# Reading a minibinder interface, substitution by substitution

The starting design is a 92-residue helical minibinder that rests its first two helices, and the loop between them, against a mostly helical site on its target. That target is an MCM (minichromosome maintenance) C-terminal domain-containing protein from Thermoprotei, possibly a single domain of it. Every structure and binding effect described here is computed, not measured.

Target: MEEAVELARSELENFLATRVSRRYRLVLKLLAQGVREWGRLKRALEDAEGRELSDRVLHEILHQLRNHSIVDEENNFTDPVVRRAALRL

Starting design: SPDPAARREAEERLARAVAYFLRRTRGRPPEAQPNLSQVLFQKAERLLGGELGPEELVPLVVRLLRRNGASEREVERYRRNVEEALARRAAQ

Co-folded model of the target and the binder:
């Protein structure tokens, strides 16, 4: 495994350790696969949990990803190595 | 005793990890940096810890940080974060 991808994986795991990991992992994988639209992300989260979720849930997830420079304001990964690590979550 | 070619290869792998570290820390709040500093140091330990203790590894990582364009402020922040982490380990 390339050294940078291994560090990116460690960075993501540290980020996940203090959060609702299941939701964050799903959103990170979807974003890495190119699913960036709000409606698609929201529907995928609700399908995984078997219930409707408030908009605040996805807003908080994306806010945290942006605040940690994992994605930009358009939900693209800021670093392609981090995207590669996210695909493996 | 270690093979000089293997040592050079380990240092090259560490240098690539240092480049990633600098790229990521400049885009994030300072509060997130202690975890990444520790991750980088643990990588140095995995690559070279069989030959080098912390007293030798910290200066090596610092040297690689400077080679990759780190400012003195970035170097000092890294050193402080790692030294605090090592102090916590020693206290356990």
């Amino acid at each position: 495994m390339e050294e940078a991808v291994e560090l990116a994986r460690s960075e993501l795991e540290n980020f996940l350790a203090t959060r609702v990991s299941r939701r964050y992992r799903l959103v990170l994988k979807l974003l890495a696969q190119g699913v960036r639209e709000w409606g698609r992300l929201k529907r995928a989260l609700e399908d995984a949990e078997g219930r409707e979720l408030s908009d605040r849930v996805l807003h908080e997830i994306l806010h945290q990803l942006r605040n940690h420079s994992i994605v930009d304001e358009e939900n693209n990964f800021t670093d392609p190595v981090v995207r590669r690590a996210a695909l493996r979550l | 005793s270690p093979d000089p070619a293997a040592r050079r290869e380990a240092e090259e792998r560490l240098a690539r990890a240092v480049a990633y570290f600098l790229r990521r820390t400049r885009g994030r709040p300072p509060e997130a940096q202690p975890n990444l500093s520790q991750v980088l140091f643990q990588k140095a330990e995995r690559l070279l810890g069989g030959e080098l203790g912390p007293e030798e590894l910290v200066p090596l990582v610092v040297r690689l940080l400077r080679r990759n364009g780190a400012s003195e402020r970035e170097v000092e922040r890294y050193r402080r974060n790692v030294e605090e982490a090592l102090a916590r380990r020693a206290a356990q």

On the binder's first helix, Arg13, Arg23 and Arg24 form salt bridges with the target's Glu3, Asp79 and Glu11, respectively, while Tyr20 covers the target's Ala4, Leu7, Ala8 and Val81. The loop residue Arg28 also pairs with target Glu11. From the second helix, Leu36, Val39 and Lys43 line the target's first helix. Each candidate is built on, and compared with, the best design so far: the incumbent.

## 1. R24K

Here R24K, in the binder's first helix, is examined. Predicted binding is diminished by it. Arg24 pairs with target Glu11, hydrogen-bonds to target Thr78 and the backbone of His68 and Ser69, and touches target Val82. With lysine, no reliable complex emerges. Since the charge is kept, arginine's reach and branched hydrogen-bonding head are probably what matter.

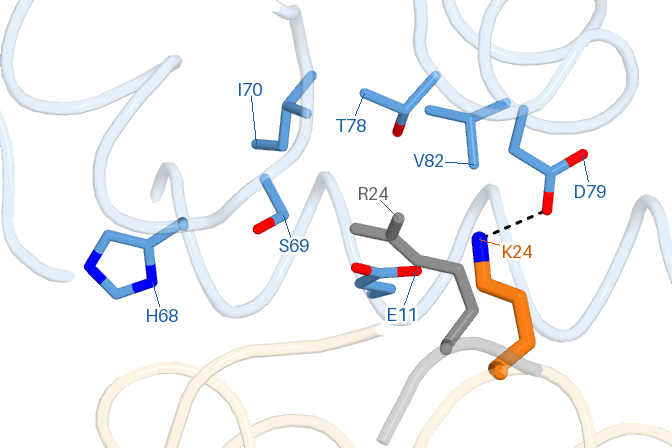
R24K near target Glu11, His68, Ser69 and Thr78, with the old side chain gray, the new one orange and target residues blue. Throughout, dashed lines are the polar contacts of just the one model drawn; some don't hold up in repeat predictions, and the text doesn't count them.

## 2. R28L

R28L, within the binder's loop, has a roughly neutral influence on predicted binding. Arg28 pairs with target Glu11 and touches target His68; leucine makes no lasting contact, and the binder docks differently. That salt bridge seems dispensable here, and the starting design stays the incumbent.

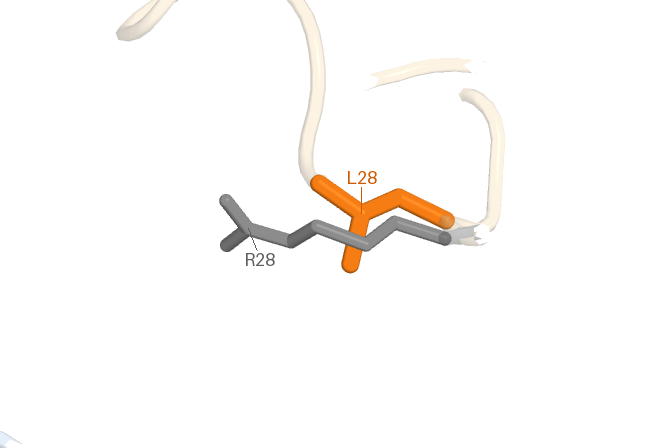
R28L, with the old binder overlaid on the new pose and no target residue near enough to draw.

## 3. R23D

Variant R23D behaves as a compromised binder in the prediction. Arg23, on the first helix, forms a salt bridge with target Asp79, and the variant has no dependable docking. Placing one carboxylate opposite another plausibly turns attraction into repulsion.

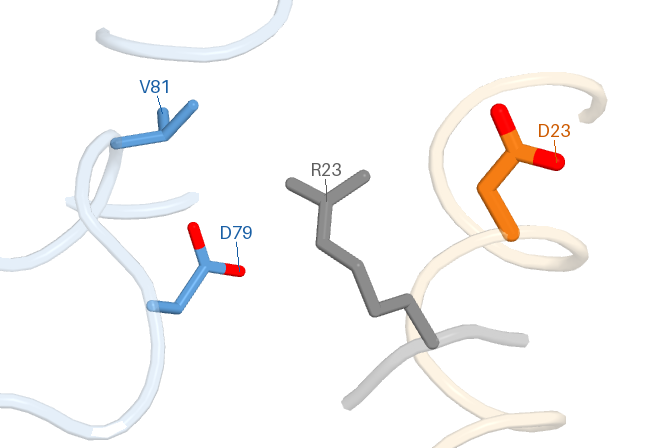
R23D beside target Asp79 and Val81.

## 4. E76R

With E76R, the binder is predicted to bind the target far more readily. Position 76 lies in the fourth helix, and neither side chain holds a contact with the target. Elsewhere, binder Glu31 and Ala32 reach target Asn67 and His68, and binder Asn35 hydrogen-bonds to the backbone of target Glu11, while some first-helix contacts lapse. The effect is evidently indirect, perhaps through the fold or a net charge better suited to this acidic site. This candidate becomes the incumbent.

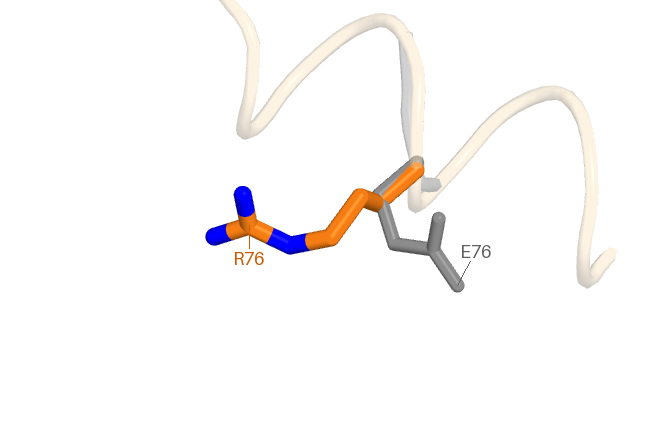
E76R, with the old binder superposed on the new pose and no target residue within drawing range.

## 5. K43Q

Next K43Q, in the second helix, is examined, and computed binding is diminished. Lys43 lies against target Leu7, whereas glutamine touches target Glu3 and Glu6. The pose shifts, and binder Arg16 loses its salt bridge to target Glu3. A positive charge may suit this acidic end of the target helix better than a neutral amide.

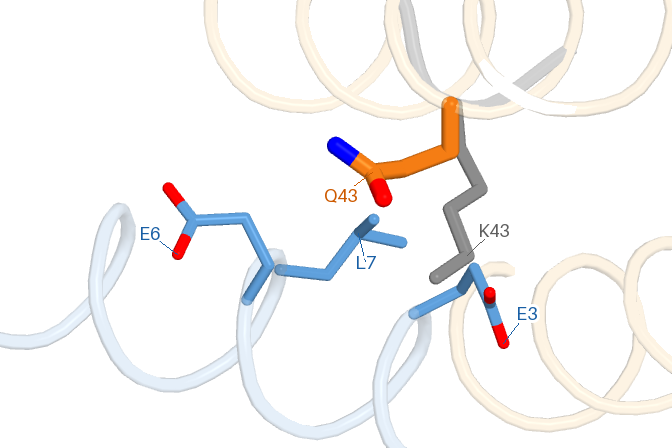
K43Q near target Glu3, Glu6 and Leu7, with the old binder overlaid on the new pose.

## 6. R28L

R28L, now on the E76R background, strongly disfavors predicted binding. Arg28 here touches target Ser69; leucine finds no steady partner, and the binder adopts another pose. The same substitution was neutral earlier, so its effect appears to depend on the rest of the binder.

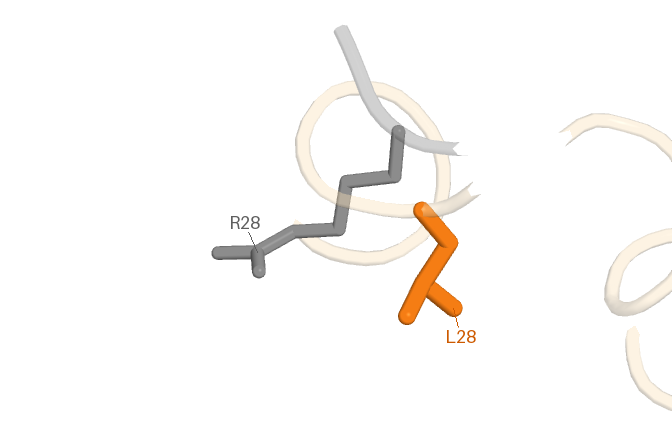
R28L, with the old binder placed on the new pose and no target residue close enough to show.

## 7. N35Q/V39I

Variant N35Q/V39I is modelled as a severely compromised binder. Asn35 hydrogen-bonds to target Asn14 and the backbone of Glu11 and Phe15, while glutamine merely touches Asn14. At binder position 39, isoleucine trades contact with target Asn14 for Leu7. Both substitutions enlarge second-helix side chains and may crowd the interface, but their effects cannot be separated.

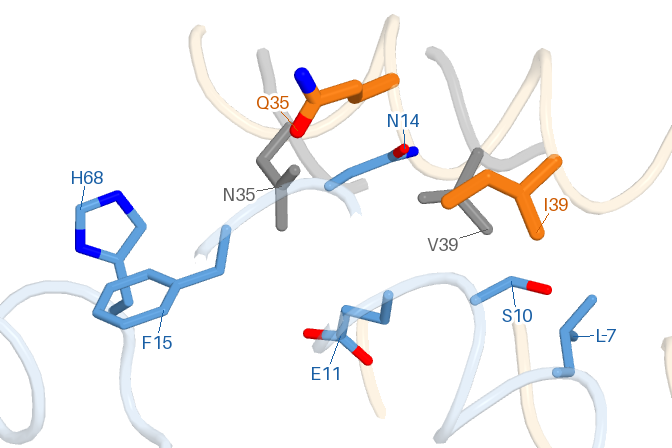
N35Q/V39I against target Leu7, Ser10, Glu11, Asn14 and Phe15.

## 8. R28T

Carrying R28T, the binder is expected to bind much less readily. Arg28's contact with target Ser69 gives way to a complex that cannot be placed with confidence. So modest a contact hardly explains the loss; the loop's shape may be involved.

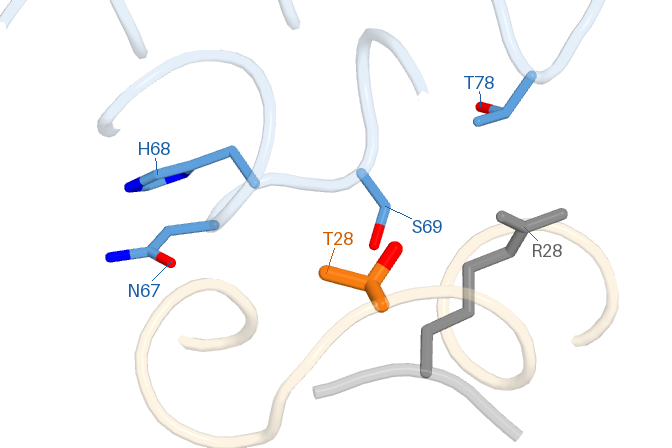
R28T overlaid on the earlier design's pose, near target Asn67, His68, Ser69 and Thr78.

## 9. P34Y/V39A

Here P34Y/V39A, both in the second helix, is examined. Predicted binding is enhanced by it. Neither proline nor tyrosine at position 34 engages the target steadily. Val39 touches target Ser10, Glu11 and Asn14, whereas alanine meets Leu7 and Ser10. Binder Tyr20 also switches its hydrogen bond from target Glu11 to Asp79. A smaller side chain may let the helices settle together, or removing proline may alter the binder's helix; neither is tested alone. The pair joins E76R in the incumbent.

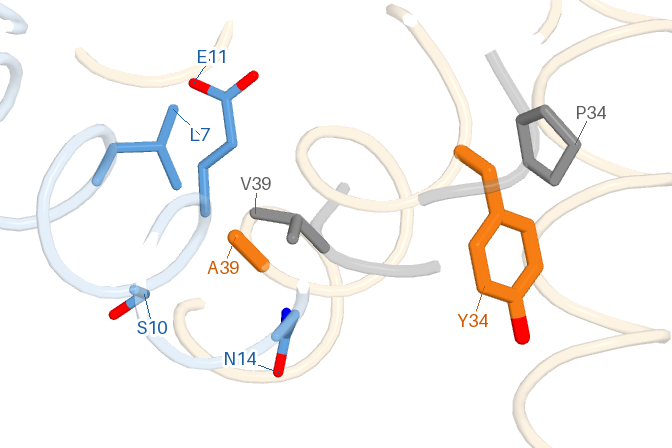
P34Y/V39A with target Leu7, Ser10, Glu11 and Asn14.

## 10. L40V

L40V, within the second helix, heavily disfavors modelled binding. Both side chains touch target Leu7, but binder Lys43 loses its contact with that residue, and binder Ala32 leaves target His68. Valine is shorter and less favorable in helices, so it may support this hydrophobic junction poorly.

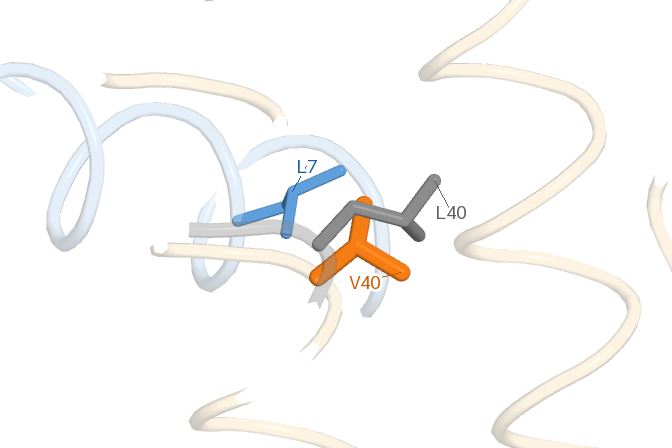
L40V opposite target Leu7.

## 11. E31K/Q38Y

Variant E31K/Q38Y is predicted to be about equivalent to the incumbent. Glu31 only grazes target Asn67 and His68, and lysine only grazes Asn67. Tyrosine at binder position 38 rests on target Asn14, as glutamine does. These second-helix positions look tolerant, although opposing effects could cancel. Neither substitution is kept.

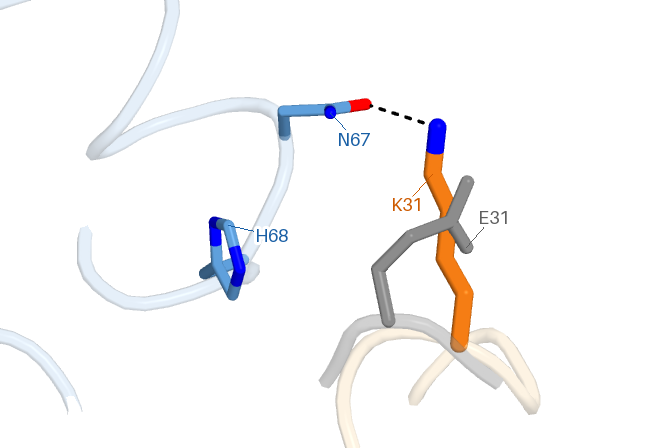
E31K near target Asn67 and His68.

## 12. R28Q/Q42N

With R28Q/Q42N, the binder is computed to bind far less readily. Gln28 hydrogen-bonds to target Ser69, which arginine simply touches. In the second helix, Gln42's hydrogen bond to target Asn14 disappears with the shorter asparagine, and binder Arg24 loses its salt bridge to target Asp79. Either substitution could be responsible.

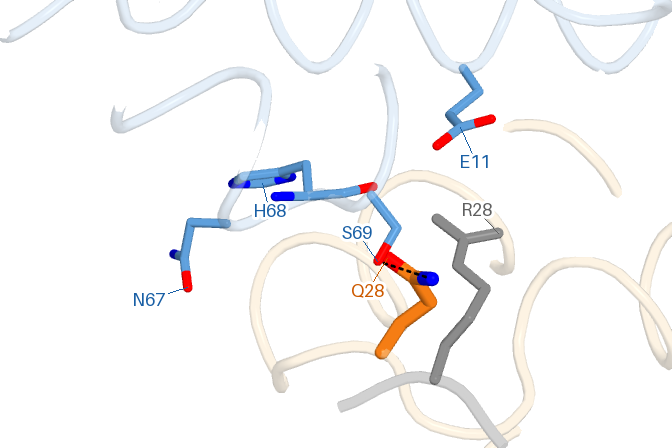
R28Q near target Glu11, Asn67, His68 and Ser69.

## 13. L36E

When L36E is examined, predicted binding is greatly diminished. Leu36, in the second helix, lies across target Leu7 and Glu11, and the variant yields no trustworthy pose. Glutamate probably both spoils the hydrophobic contact and repels the target's carboxylate.

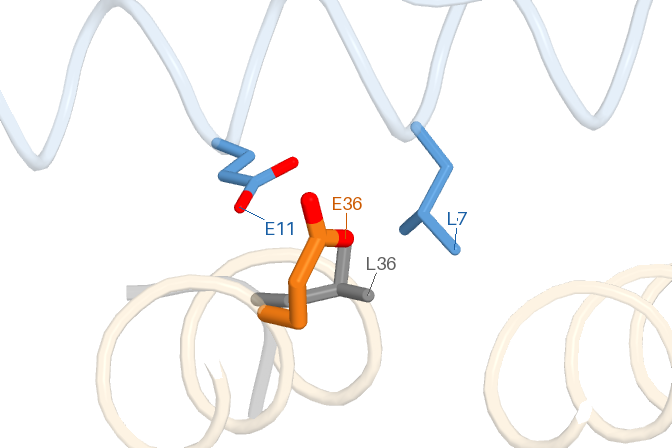
L36E superposed on the earlier design's pose, beside target Leu7 and Glu11.

## 14. N35L

N35L, within the second helix, has an essentially neutral influence on computed binding and is not adopted. Like asparagine, leucine touches target Asn14 and Phe15. The hydrogen bond to target Asn14 survives because it comes from the binder's backbone, so the side-chain amide seems unnecessary on this background.

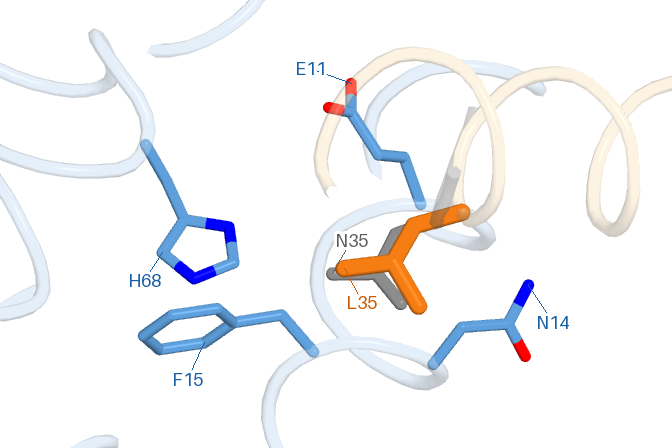
N35L among target Glu11, Asn14, Phe15 and His68.

## 15. A32I

Variant A32I behaves as a badly compromised binder in the model. Both side chains meet target His68, but farther along the second helix Asn35 and Lys43 lose touch with target Phe15 and Leu7, respectively. A bulky, branched residue may wedge the surfaces apart, though those same contacts also lapse in some neutral candidates.

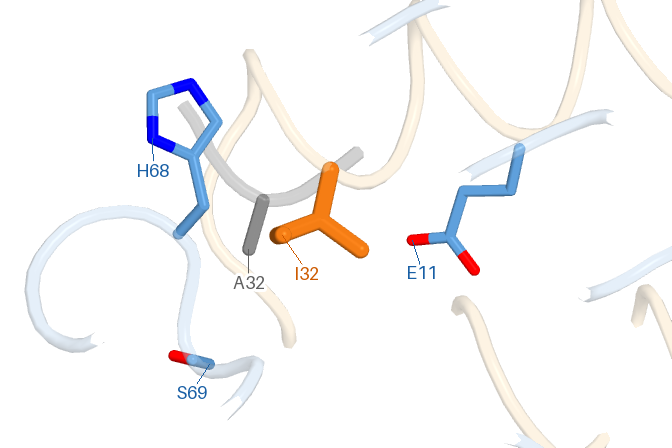
A32I near target Glu11, His68 and Ser69.

## 16. Q38A

Given Q38A, the binder is predicted to bind much as before. Gln38 rests on target Asn14, which alanine scarcely reaches. Together with the earlier tyrosine, this suggests that the position contributes little. The incumbent stands.

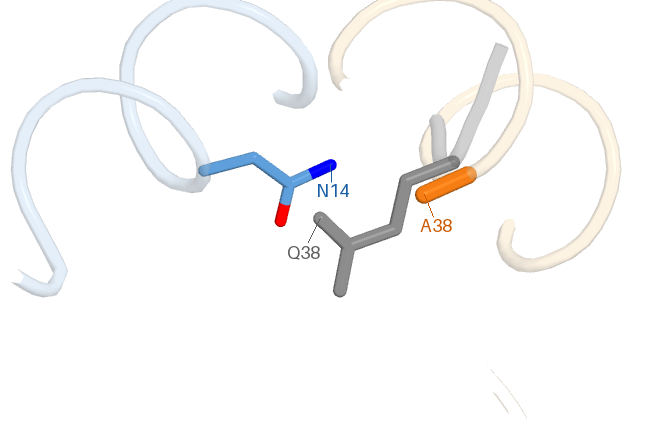
Q38A beside target Asn14.

## 17. R28L

Here R28L is examined on the P34Y/V39A/E76R background. Predicted binding is enhanced by it. Arg28 touches target Ser69, while leucine only brushes target Glu11, His68 and Ser69. Binder Pro29 and Glu31 now lie against target His68, and binder Arg46 hydrogen-bonds to target Ser10. The loop may seat differently, but the contacts do not explain why R28L gives three different outcomes on three backgrounds. The substitution enters the incumbent.

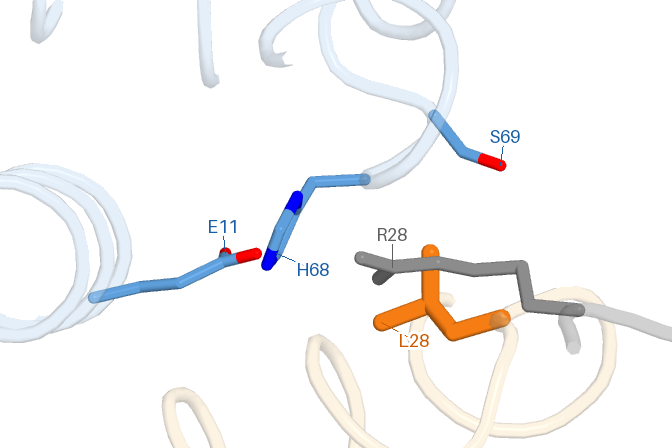
R28L near target Glu11, His68 and Ser69.

## 18. G27D/L40K

G27D/L40K strongly disfavors predicted binding. Gly27, ending the first helix, just reaches target Ser69, and Leu40 lies against target Leu7; the variant has no credible docked position. Aspartate may strain the turn, and lysine puts a charge in a hydrophobic contact, but the blame cannot be divided.

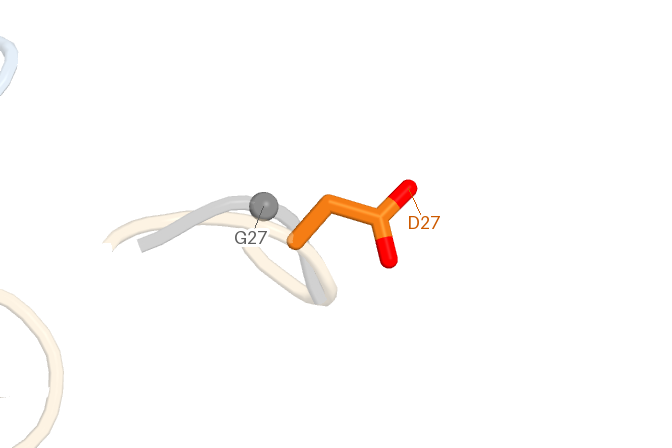
G27D overlaid on the earlier design's pose, with no target residue near enough to draw.

## The resulting design

The best design overall is candidate 17, carrying R28L/P34Y/V39A/E76R. It is predicted to bind far better than the start, with a confidently modelled interface.

Final design: SPDPAARREAEERLARAVAYFLRRTRGLPPEAQYNLSQALFQKAERLLGGELGPEELVPLVVRLLRRNGASEREVRRYRRNVEEALARRAAQ

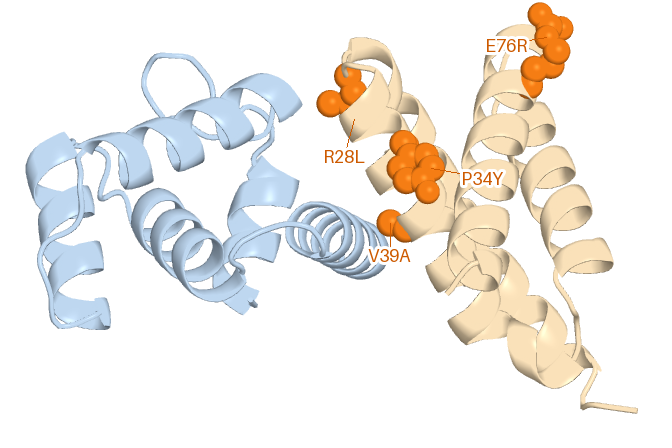
The final complex, with the target pale blue, the binder pale orange and side chains that differ from the start as orange spheres.

## What this target wants from a binder

The predictions favor positive side chains facing the target's acidic residues. In the final model, binder Arg24 bridges target Glu11 and Asp79, a position where lysine is a poor substitute. Binder Arg13 pairs with target Glu3, and binder Lys43 with target Glu3 and Glu6. Acidic replacements at binder positions 23 and 36 are disfavored.

Around target Leu7, the predictions favor hydrophobic cover from binder Tyr20, Leu36 and Leu40, with leucine preferred to valine at 40. Alanine suits binder position 32, against target His68, and perhaps 39, although the evidence there comes only from paired substitutions. Added bulk at either is best avoided. Binder Gln42 and Arg46 supply hydrogen bonds to target Asn14 and Ser10, while binder position 35 accepts leucine and 38 accepts alanine.

Finally, the models favor arginine at binder position 76, away from the interface, and leucine at 28 only on the last background, so a substitution should be reassessed whenever the design around it changes.